Shaping a minibinder against an archaeal CBS domain protein

A lone tyrosine sits in a loop of the target, a CBS domain-containing protein from Archaea, near helices bearing leucine, valine and methionine. The binder was a three-helix protein of 64 residues. Nothing was measured: all structures and effects on binding were computed.

Target sequence: MKVKDLMTRNVVSIKPDESLGDVVVKFMENKISGAPVLDDEKVVGIISKADILNMNYLKKVSERVVSDVMSRHVVTVDPESSIERAARLMVNRNINRLPVVEEKKLIGIVARGDLVKALAGEKNTY

Starting binder: SKVKEKLEMVDKVLEEVAKKYGIPVDEDARIYIRIMALDYGEDPTEEEVKEIIEEVFEEIKKEQ

Structure prediction before any mutation:
């Protein structure tokens, strides 16, 4: 089974200058807990619920934008890669989500939960 | 929408608990509470939201 067989194709993406409050609403609306950050169609980061919670300090979240919080070391995967390789990347890099990139364009996202649900036969979420 | 209804319920419960604790509600509190509510799935109960907010406010009081 390949990453392209499992990935979510309608990827919710986020801009680096979005407010964290807007990001939280977007996560709730789309039932996701993390998303790639795109700048001019290029993947420049990834942001998750945990990134926002780790900021601590209820009093400063409203003063920050995505680029202040996002993980900049984005590991991506090719759509033709095996799901076993994607799983090894997640474990080895301690990450929960991989943007799927083909020819420098974001075409999907695969999450740890997608890998688990593929074994259980449930619908994908990320 | 369901998300709008959930956010309105979360905001309403936040105001009620904040009044009980004597803590003003600001934008930081709204953002933090909303992100924590994501852990309870699609339809958290009013009581579940109240428990989340009470835990947060107990932590705030400890830090003061």
């Amino acid at each position: 089974m390949k990453v392209k067989d499992l990935m979510t194709r309608n990827v919710v993406s986020i801009k680096p200058d979005e407010s964290l409050g807007d990001v939280v609403v977007k996560f709730m609306e789309n039932k996701i807990s993390g998303a790639p950050v795109l700048d001019d169609e290029k993947v420049v980061g990834i942001i998750s619920k945990a990134d926002i919670l780790n900021m601590n300090y209820l009093k400063k979240v409203s003063e920050r934008v995505v680029s202040d919080v996002m993980s900049r070391h984005v590991v991506t995967v090719d759509p033709e890669s095996s799901i076993e390789r994607a799983a090894r990347l997640m474990v080895n890099r301690n990450i929960n989500r991989l943007p799927v990139v083909e020819e420098k364009k974001l075409i999907g996202i695969v999450a740890r939960g997608d890998l688990v649900k593929a074994l259980a036969g449930e619908k994908n979420t990320y | 929408s369901k998300v709008k209804e959930k956010l309105e319920m979360v905001d309403k419960v936040l105001e009620e608990v904040a009044k009980k604790y004597g803590i003003p509600v600001d934008e930081d509190a709204r953002i933090y509470i909303r992100i924590m509510a994501l852990d309870y799935g699609e339809d958290p109960t009013e009581e579940e939201v109240k428990e989340i907010i009470e835990e947060v406010f107990e932590e705030i009081k400890k830090e003061q």

Each design added mutations to the best binder so far, called the reference. Mutations always name binder residues.

The first design combined p.Leu7Ile in helix 1 with p.Asp28Glu and p.Asp39Tyr in helix 2. The starting binder could not be placed reliably, so its contacts were unknown. Predicted binding by the variant trailed that of the reference, which was kept. It too lacked a dependable placement, leaving the loss unexplained.

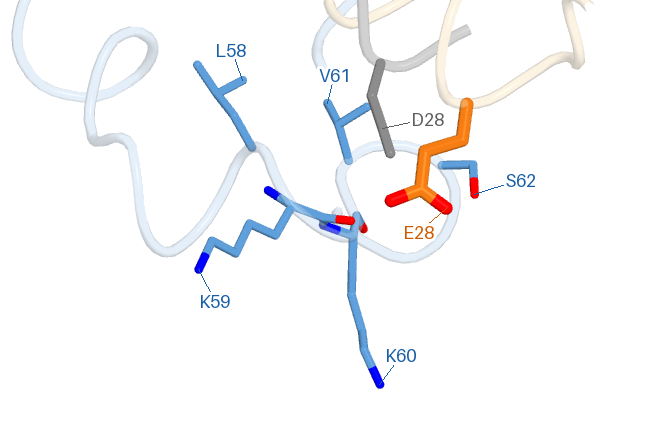
The p.Asp28Glu site, old side chain gray and new orange, with target Leu58 through Ser62 in blue. Only one of the repeated predictions is pictured each time, with dashes for its possible hydrogen bonds; the discussion ignores those that don't recur across predictions.

Next came p.Leu38Ser and p.Asp39Gln in helix 2, again with no known contacts beforehand. The pair appeared beneficial to predicted binding and entered the reference. The binder now settled into place: Ser38 lay against target Met28 and hydrogen-bonded to target Lys49 through both backbone and side chain, while Gln39 grazed target Lys49 and Leu53. A small hydroxyl may suit the lysine better than leucine did, though neither mutation was tested alone.

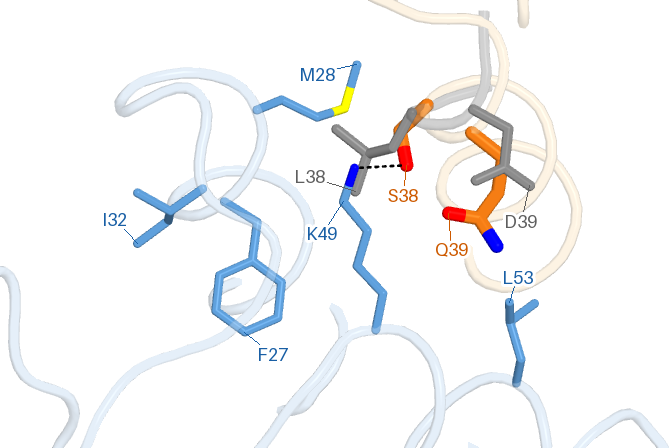
Mutations p.Leu38Ser and p.Asp39Gln with target Met28, Lys49 and Leu53.

Mutation p.Ile35Ala shortened a helix 2 residue touching target Val24, Lys49, Ile52 and Leu53, while p.Glu63Gln neutralized a helix 3 residue without a steady partner. The modelled grip tightened, and both were kept. Ala35 still reached target Val24 and Leu53. Less bulk perhaps let the helix sit more comfortably on this hydrophobic patch.

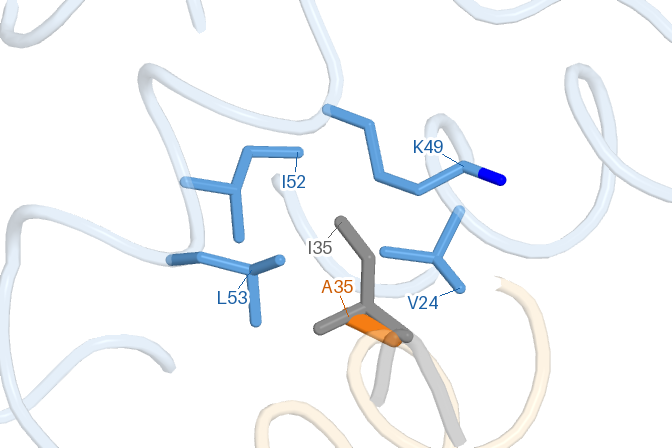
Mutation p.Ile35Ala with target Val24, Lys49, Ile52 and Leu53.

That alanine was then changed by p.Ala35Gln, alongside p.Ala29Ser at a helix 2 position then free of stable contacts. The substitutions sharply reduced predicted affinity and were dropped. No reliable placement remained, plausibly because a long polar side chain fitted poorly against valine and leucine.

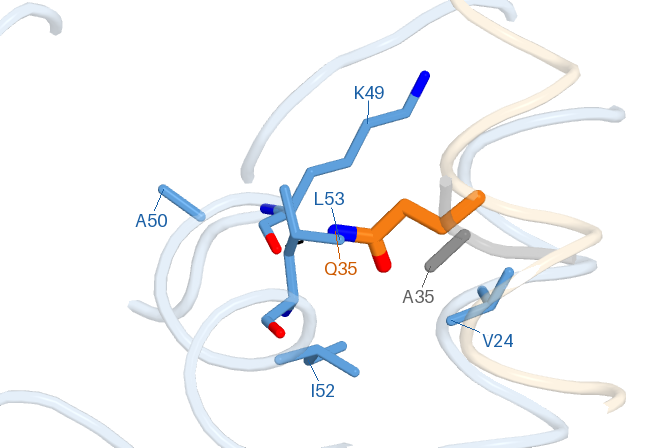
Mutation p.Ala35Gln with target Val24, Ile52 and Leu53.

Mutations p.Leu7Arg and p.Glu42Asp altered a leucine resting on target Val25 and Met28 and a loop glutamate salt-bridged to target Lys31. The prediction was a far looser binder, so the reference stood. The complex became uncertain; charge at a hydrophobic contact, a shorter acid, or both could have been responsible.

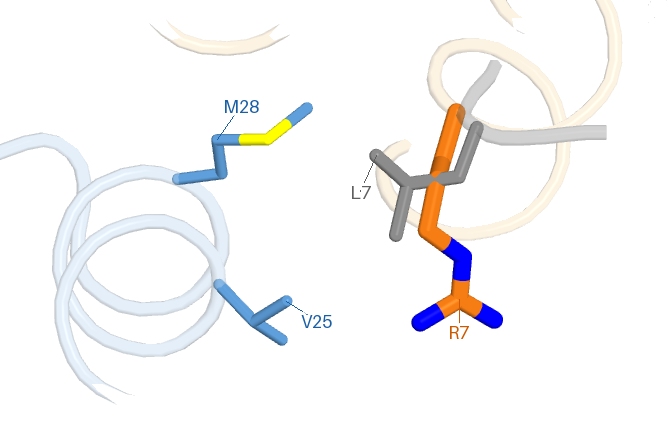
Mutation p.Leu7Arg with target Val25 and Met28.

Mutations p.Met36Ala and p.Ile60Val trimmed residues touching target Leu53 from helix 2 and target Tyr57 from helix 3, respectively. With these made, recognition was expected to improve, and both were carried forward. Ala36 only brushed the leucine, and Val60 retained the tyrosine. Elsewhere, binder Tyr32 gained a hydrogen bond to the backbone of target Leu53, and binder Gln63 one to target Asn56. Trimming may have let these polar groups approach.

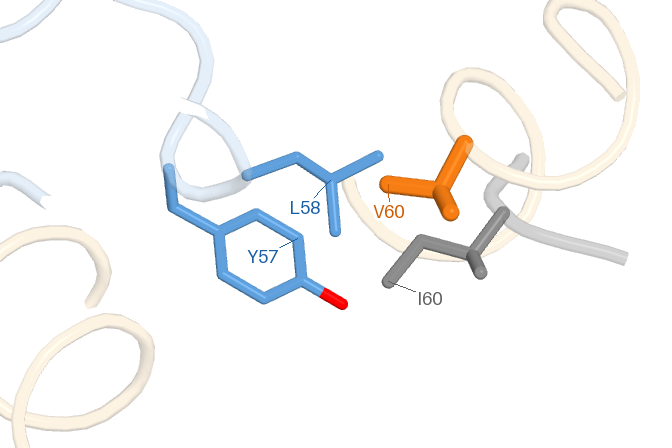
Mutation p.Ile60Val with target Tyr57 and Leu58.

The next design joined p.Lys6Gln, p.Asp28Ser and p.Asp43Asn. Lys6 in helix 1 touched target Met28, and loop residue Asp43 had no steady partner. Asp28 lay against target Tyr57 and Lys60, hydrogen-bonding to target Ser62 and the backbone of target Val61 and Ser62. Predicted binding surpassed that of the reference, and all three stayed. Gln6 kept its contact, while Ser28 preserved the hydrogen bonds and nestled against target Lys60 and Val61. Serine might make those bonds without the cost of stripping water from a charge, but its contribution was not isolated.

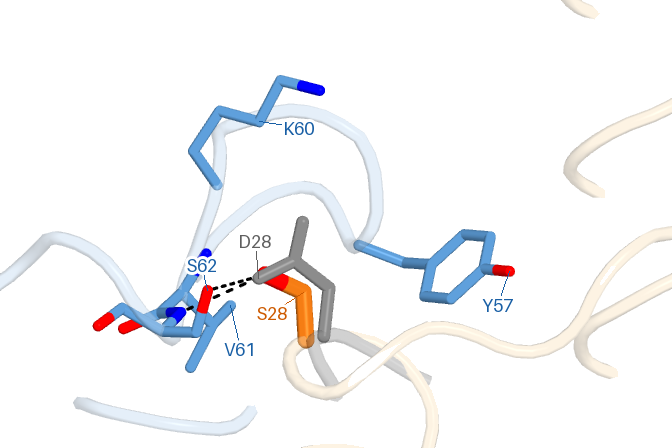
Mutation p.Asp28Ser with target Tyr57, Lys60, Val61 and Ser62.

Mutations p.Ala35Leu and p.Gln63Glu replaced the alanine on target Val24 and Leu53 and the glutamine bonded to target Asn56. They appeared detrimental to computed binding and were discarded. Glu63 kept the bond and Leu35 additionally reached target Lys49 and Ile52, but binder Ile31 lost target Leu20. A larger residue can apparently gain local contacts while propping its helix away.

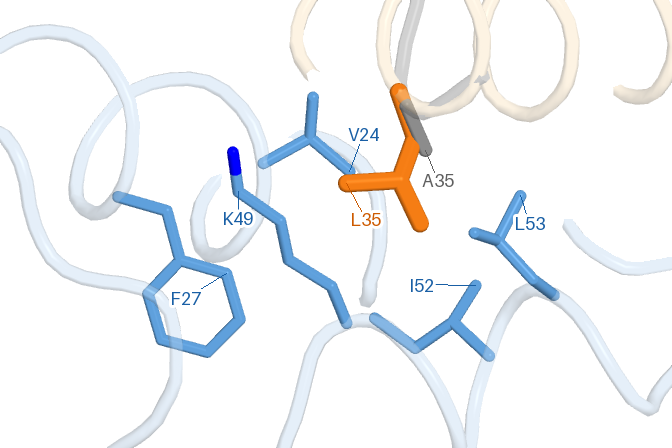
Mutation p.Ala35Leu with target Val24, Lys49, Ile52 and Leu53.

Mutations p.Leu7Ala and p.Glu27Met changed the leucine against target Met28 and a helix 2 glutamate against target Ser62. The modelled grip loosened greatly, and neither was kept. Met27 still met the serine, whereas Ala7 lost steady contact, suggesting that alanine was too short there.

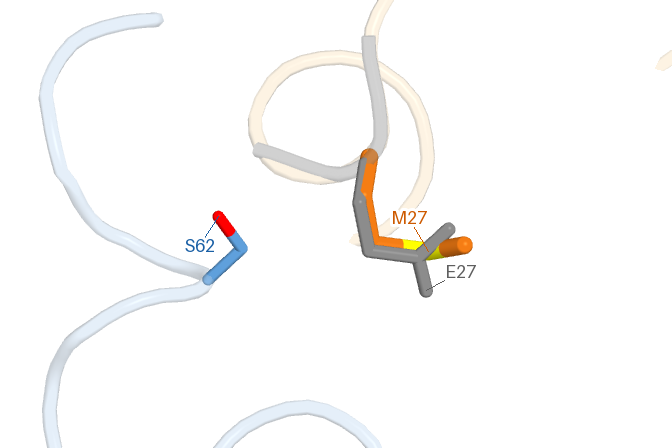
Mutation p.Glu27Met with target Ser62.

Then came p.Ile23Val, at a loop residue grazing target Tyr57, and p.Tyr32Gln in helix 2. Besides its backbone-directed hydrogen bond, Tyr32 leaned on target Leu53 and Tyr57. The substitutions strongly reduced predicted affinity and were rejected. Val23 lost contact. Gln32 bonded to the backbone of target Ile52 and Met55 and touched target Leu58 and Val61, while binder Ser28 gained a bond to the backbone of target Lys59. New hydrogen bonds seemingly could not replace the ring's broad surface.

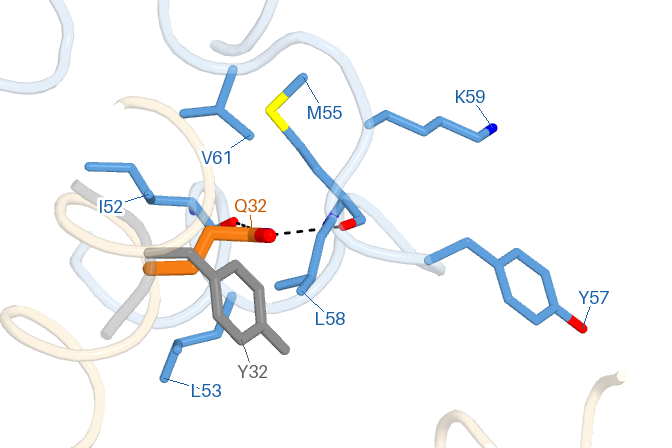
Mutation p.Tyr32Gln with target Ile52, Leu53, Met55 and Tyr57.

Mutation p.Leu7His, at the contact with target Met28, accompanied p.Asp26Glu at an unengaged loop position. The computed verdict was a much looser binder, leaving the reference unchanged. The binder sat differently, with Glu26 hydrogen-bonded to the backbone of target Lys117 and His7 disengaged. Losing a hydrophobic anchor may have encouraged the move.

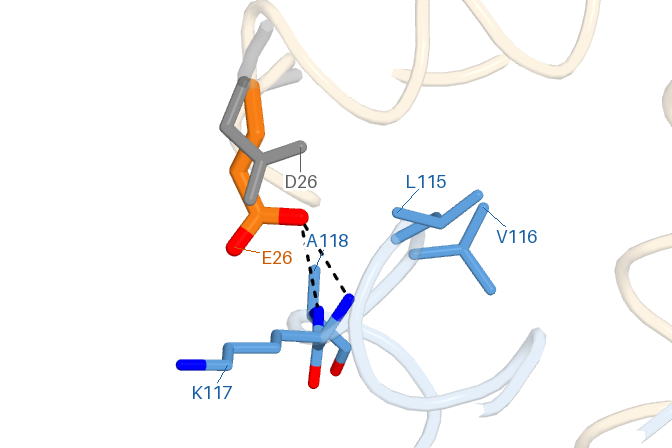
Mutation p.Asp26Glu with target Leu115 through Ala118, the old binder overlaid on the new pose.

Mutations p.Val3Thr, p.Tyr32Leu and p.Tyr40Gln followed. Val3 in helix 1 touched target Met28 and Glu29, Tyr32 held target Leu53 and Tyr57, and Tyr40 in helix 2 had no lasting contact. With these changes, recognition was expected to deteriorate severely, and none was retained. No trustworthy placement emerged, so contacts could not apportion the loss.

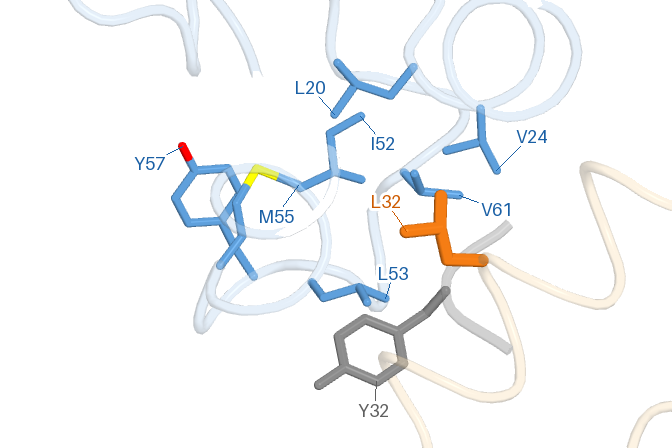
Mutation p.Tyr32Leu with target Ile52, Leu53, Tyr57 and Val61.

Another design combined p.Asp26Ser, p.Tyr32Gly and p.Gln39Trp, changing the unengaged aspartate, the same tyrosine and a glutamine now resting on target Leu53. Its predicted binding trailed far behind the reference, which remained. It could not be placed reliably. Glycine removes the ring and tends to destabilize helices, although the bulky tryptophan could also have interfered.

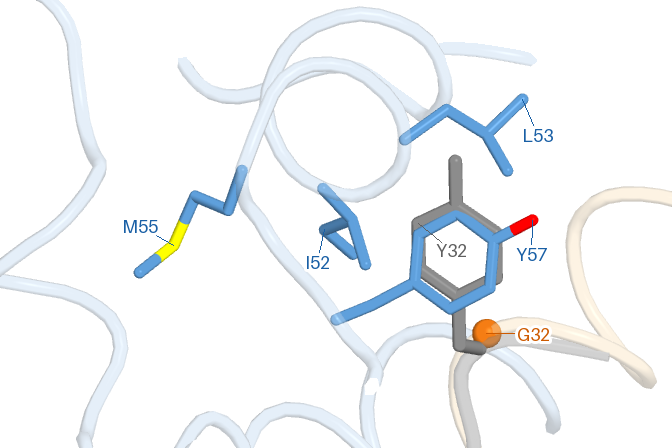
Mutation p.Tyr32Gly with target Ile52, Leu53, Met55 and Tyr57.

Mutations p.Gln6Ile and p.Leu7Ile changed neighbors that both touched target Met28, while p.Ala37Val changed a helix 2 residue without steady contact. Together they appeared beneficial to predicted binding and formed the new reference. Ile7 held the methionine, Ile6 only skimmed it, and binder Gln39 eased off target Leu53. These contacts did not explain the gain.

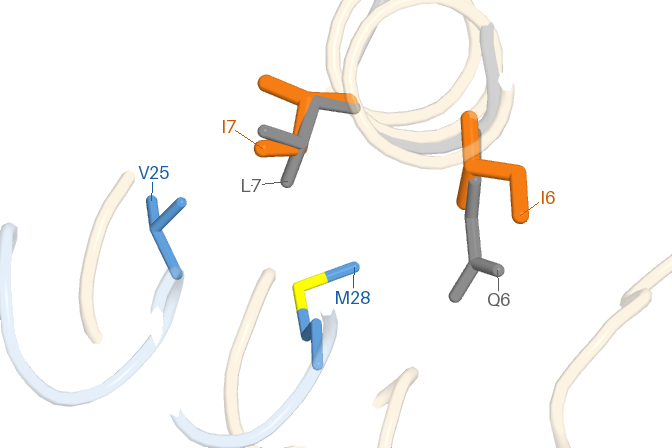
Mutations p.Leu7Ile and p.Gln6Ile with target Val25 and Met28.

Mutations p.Val3Thr and p.Tyr32Leu then returned as a pair, at the valine on target Met28 and Glu29 and the tyrosine on target Leu53 and Tyr57. The modelled grip slackened drastically, and both were dropped. Thr3 kept its partners, but Leu32 shifted to target Ile52 and Val61 without a hydrogen bond. Although binder Ile7 gained target Val25, binder Ile31, Val60 and Gln63 lost their respective links to target Leu20, Tyr57 and Asn56. The missing tyrosine seemed the likelier cause.

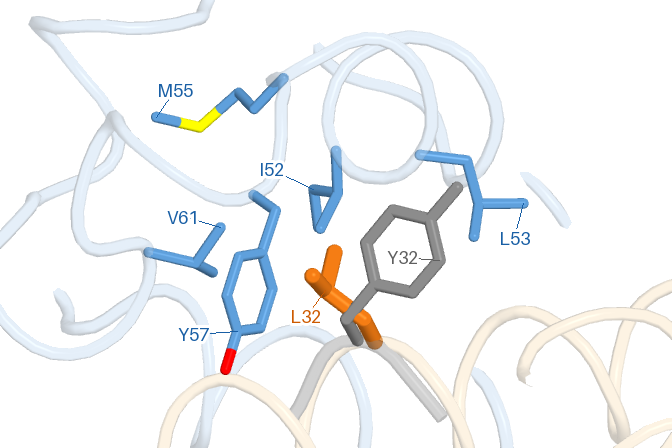
Mutation p.Tyr32Leu with target Ile52, Leu53, Tyr57 and Val61.

Mutations p.Arg30Lys and p.Glu42Asp conserved charge at an unengaged helix 2 position and at the salt bridge to target Lys31. They were about neutral for predicted affinity, and the reference stayed. Asp42 touched the lysine without bridging it. Binder Gln39 gained contact with target Lys49 and Leu53, while binder Ile31 lost target Leu20 and binder Gln63 its bond to target Asn56. The bridge thus looked dispensable, pointing to arginine as the earlier problem when p.Leu7Arg accompanied p.Glu42Asp.

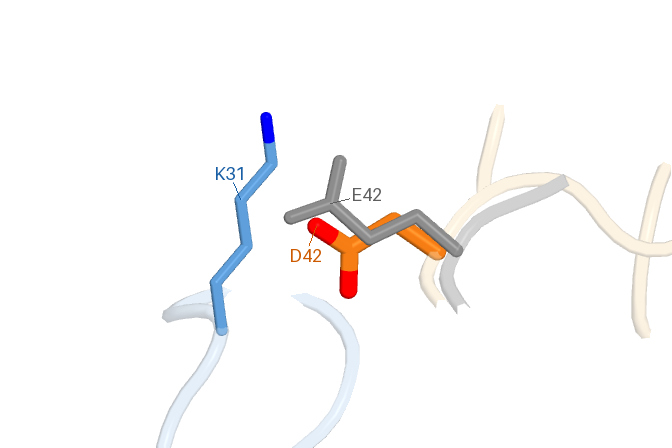
Mutation p.Glu42Asp with target Lys31.

Mutations p.Ala29Gly and p.Gln39Pro replaced an alanine now against target Tyr57 and a glutamine skimming target Lys49 and Leu53. Recognition was expected to continue essentially unaltered, and neither was adopted. Gly29 only grazed the tyrosine, Pro39 disengaged, binder Ser38 lost a hydrogen bond to target Lys49, and binder Glu42 left target Lys31. Possibly in compensation, binder Ile6 settled on target Met28, and binder Ile23 and the backbone of Pro24 engaged target Tyr57.

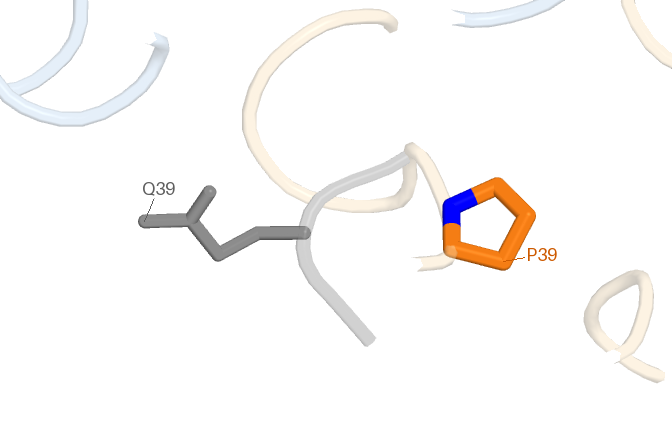
Mutation p.Gln39Pro, the old binder overlaid on the new pose, with no target residue near enough to draw.

The best design overall was the one completed by p.Gln6Ile, p.Leu7Ile and p.Ala37Val, which also carried Ser28, Ala35, Ala36, Ser38, Gln39, Asn43, Val60 and Gln63. It was predicted to bind far better than the start, through a confidently modelled interface.

Final binder: SKVKEIIEMVDKVLEEVAKKYGIPVDESARIYIRAAVSQYGENPTEEEVKEIIEEVFEEVKKQQ

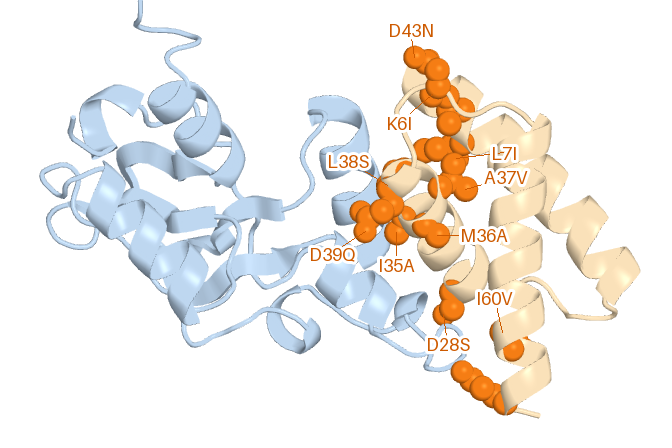
The final complex, target pale blue and binder pale orange, with side chains changed from the start as orange spheres.

The predictions favored an interface carried by helix 2. Tyrosine at binder position 32 supplied a ring against target Leu53 and Tyr57 and a hydrogen bond to the target backbone, while neighboring Ile31 covered target Leu20, Gly21, Val61 and Ser62. Small residues suited the surroundings: serine at 28 to bond with target Val61 and Ser62, alanine at 35 and 36 beside target Leu53, and serine at 38 for target Lys49. On the flanks, binder Val3 and a leucine or isoleucine at 7 gave target Met28 hydrophobic cover, and binder Val60 met target Tyr57. The polar links from binder positions 42 and 63 seemed less essential. With the caution that mutations always came in groups, the predictions argued against replacing Tyr32, enlarging Ala35, or putting a tiny, polar or charged side chain at binder position 7.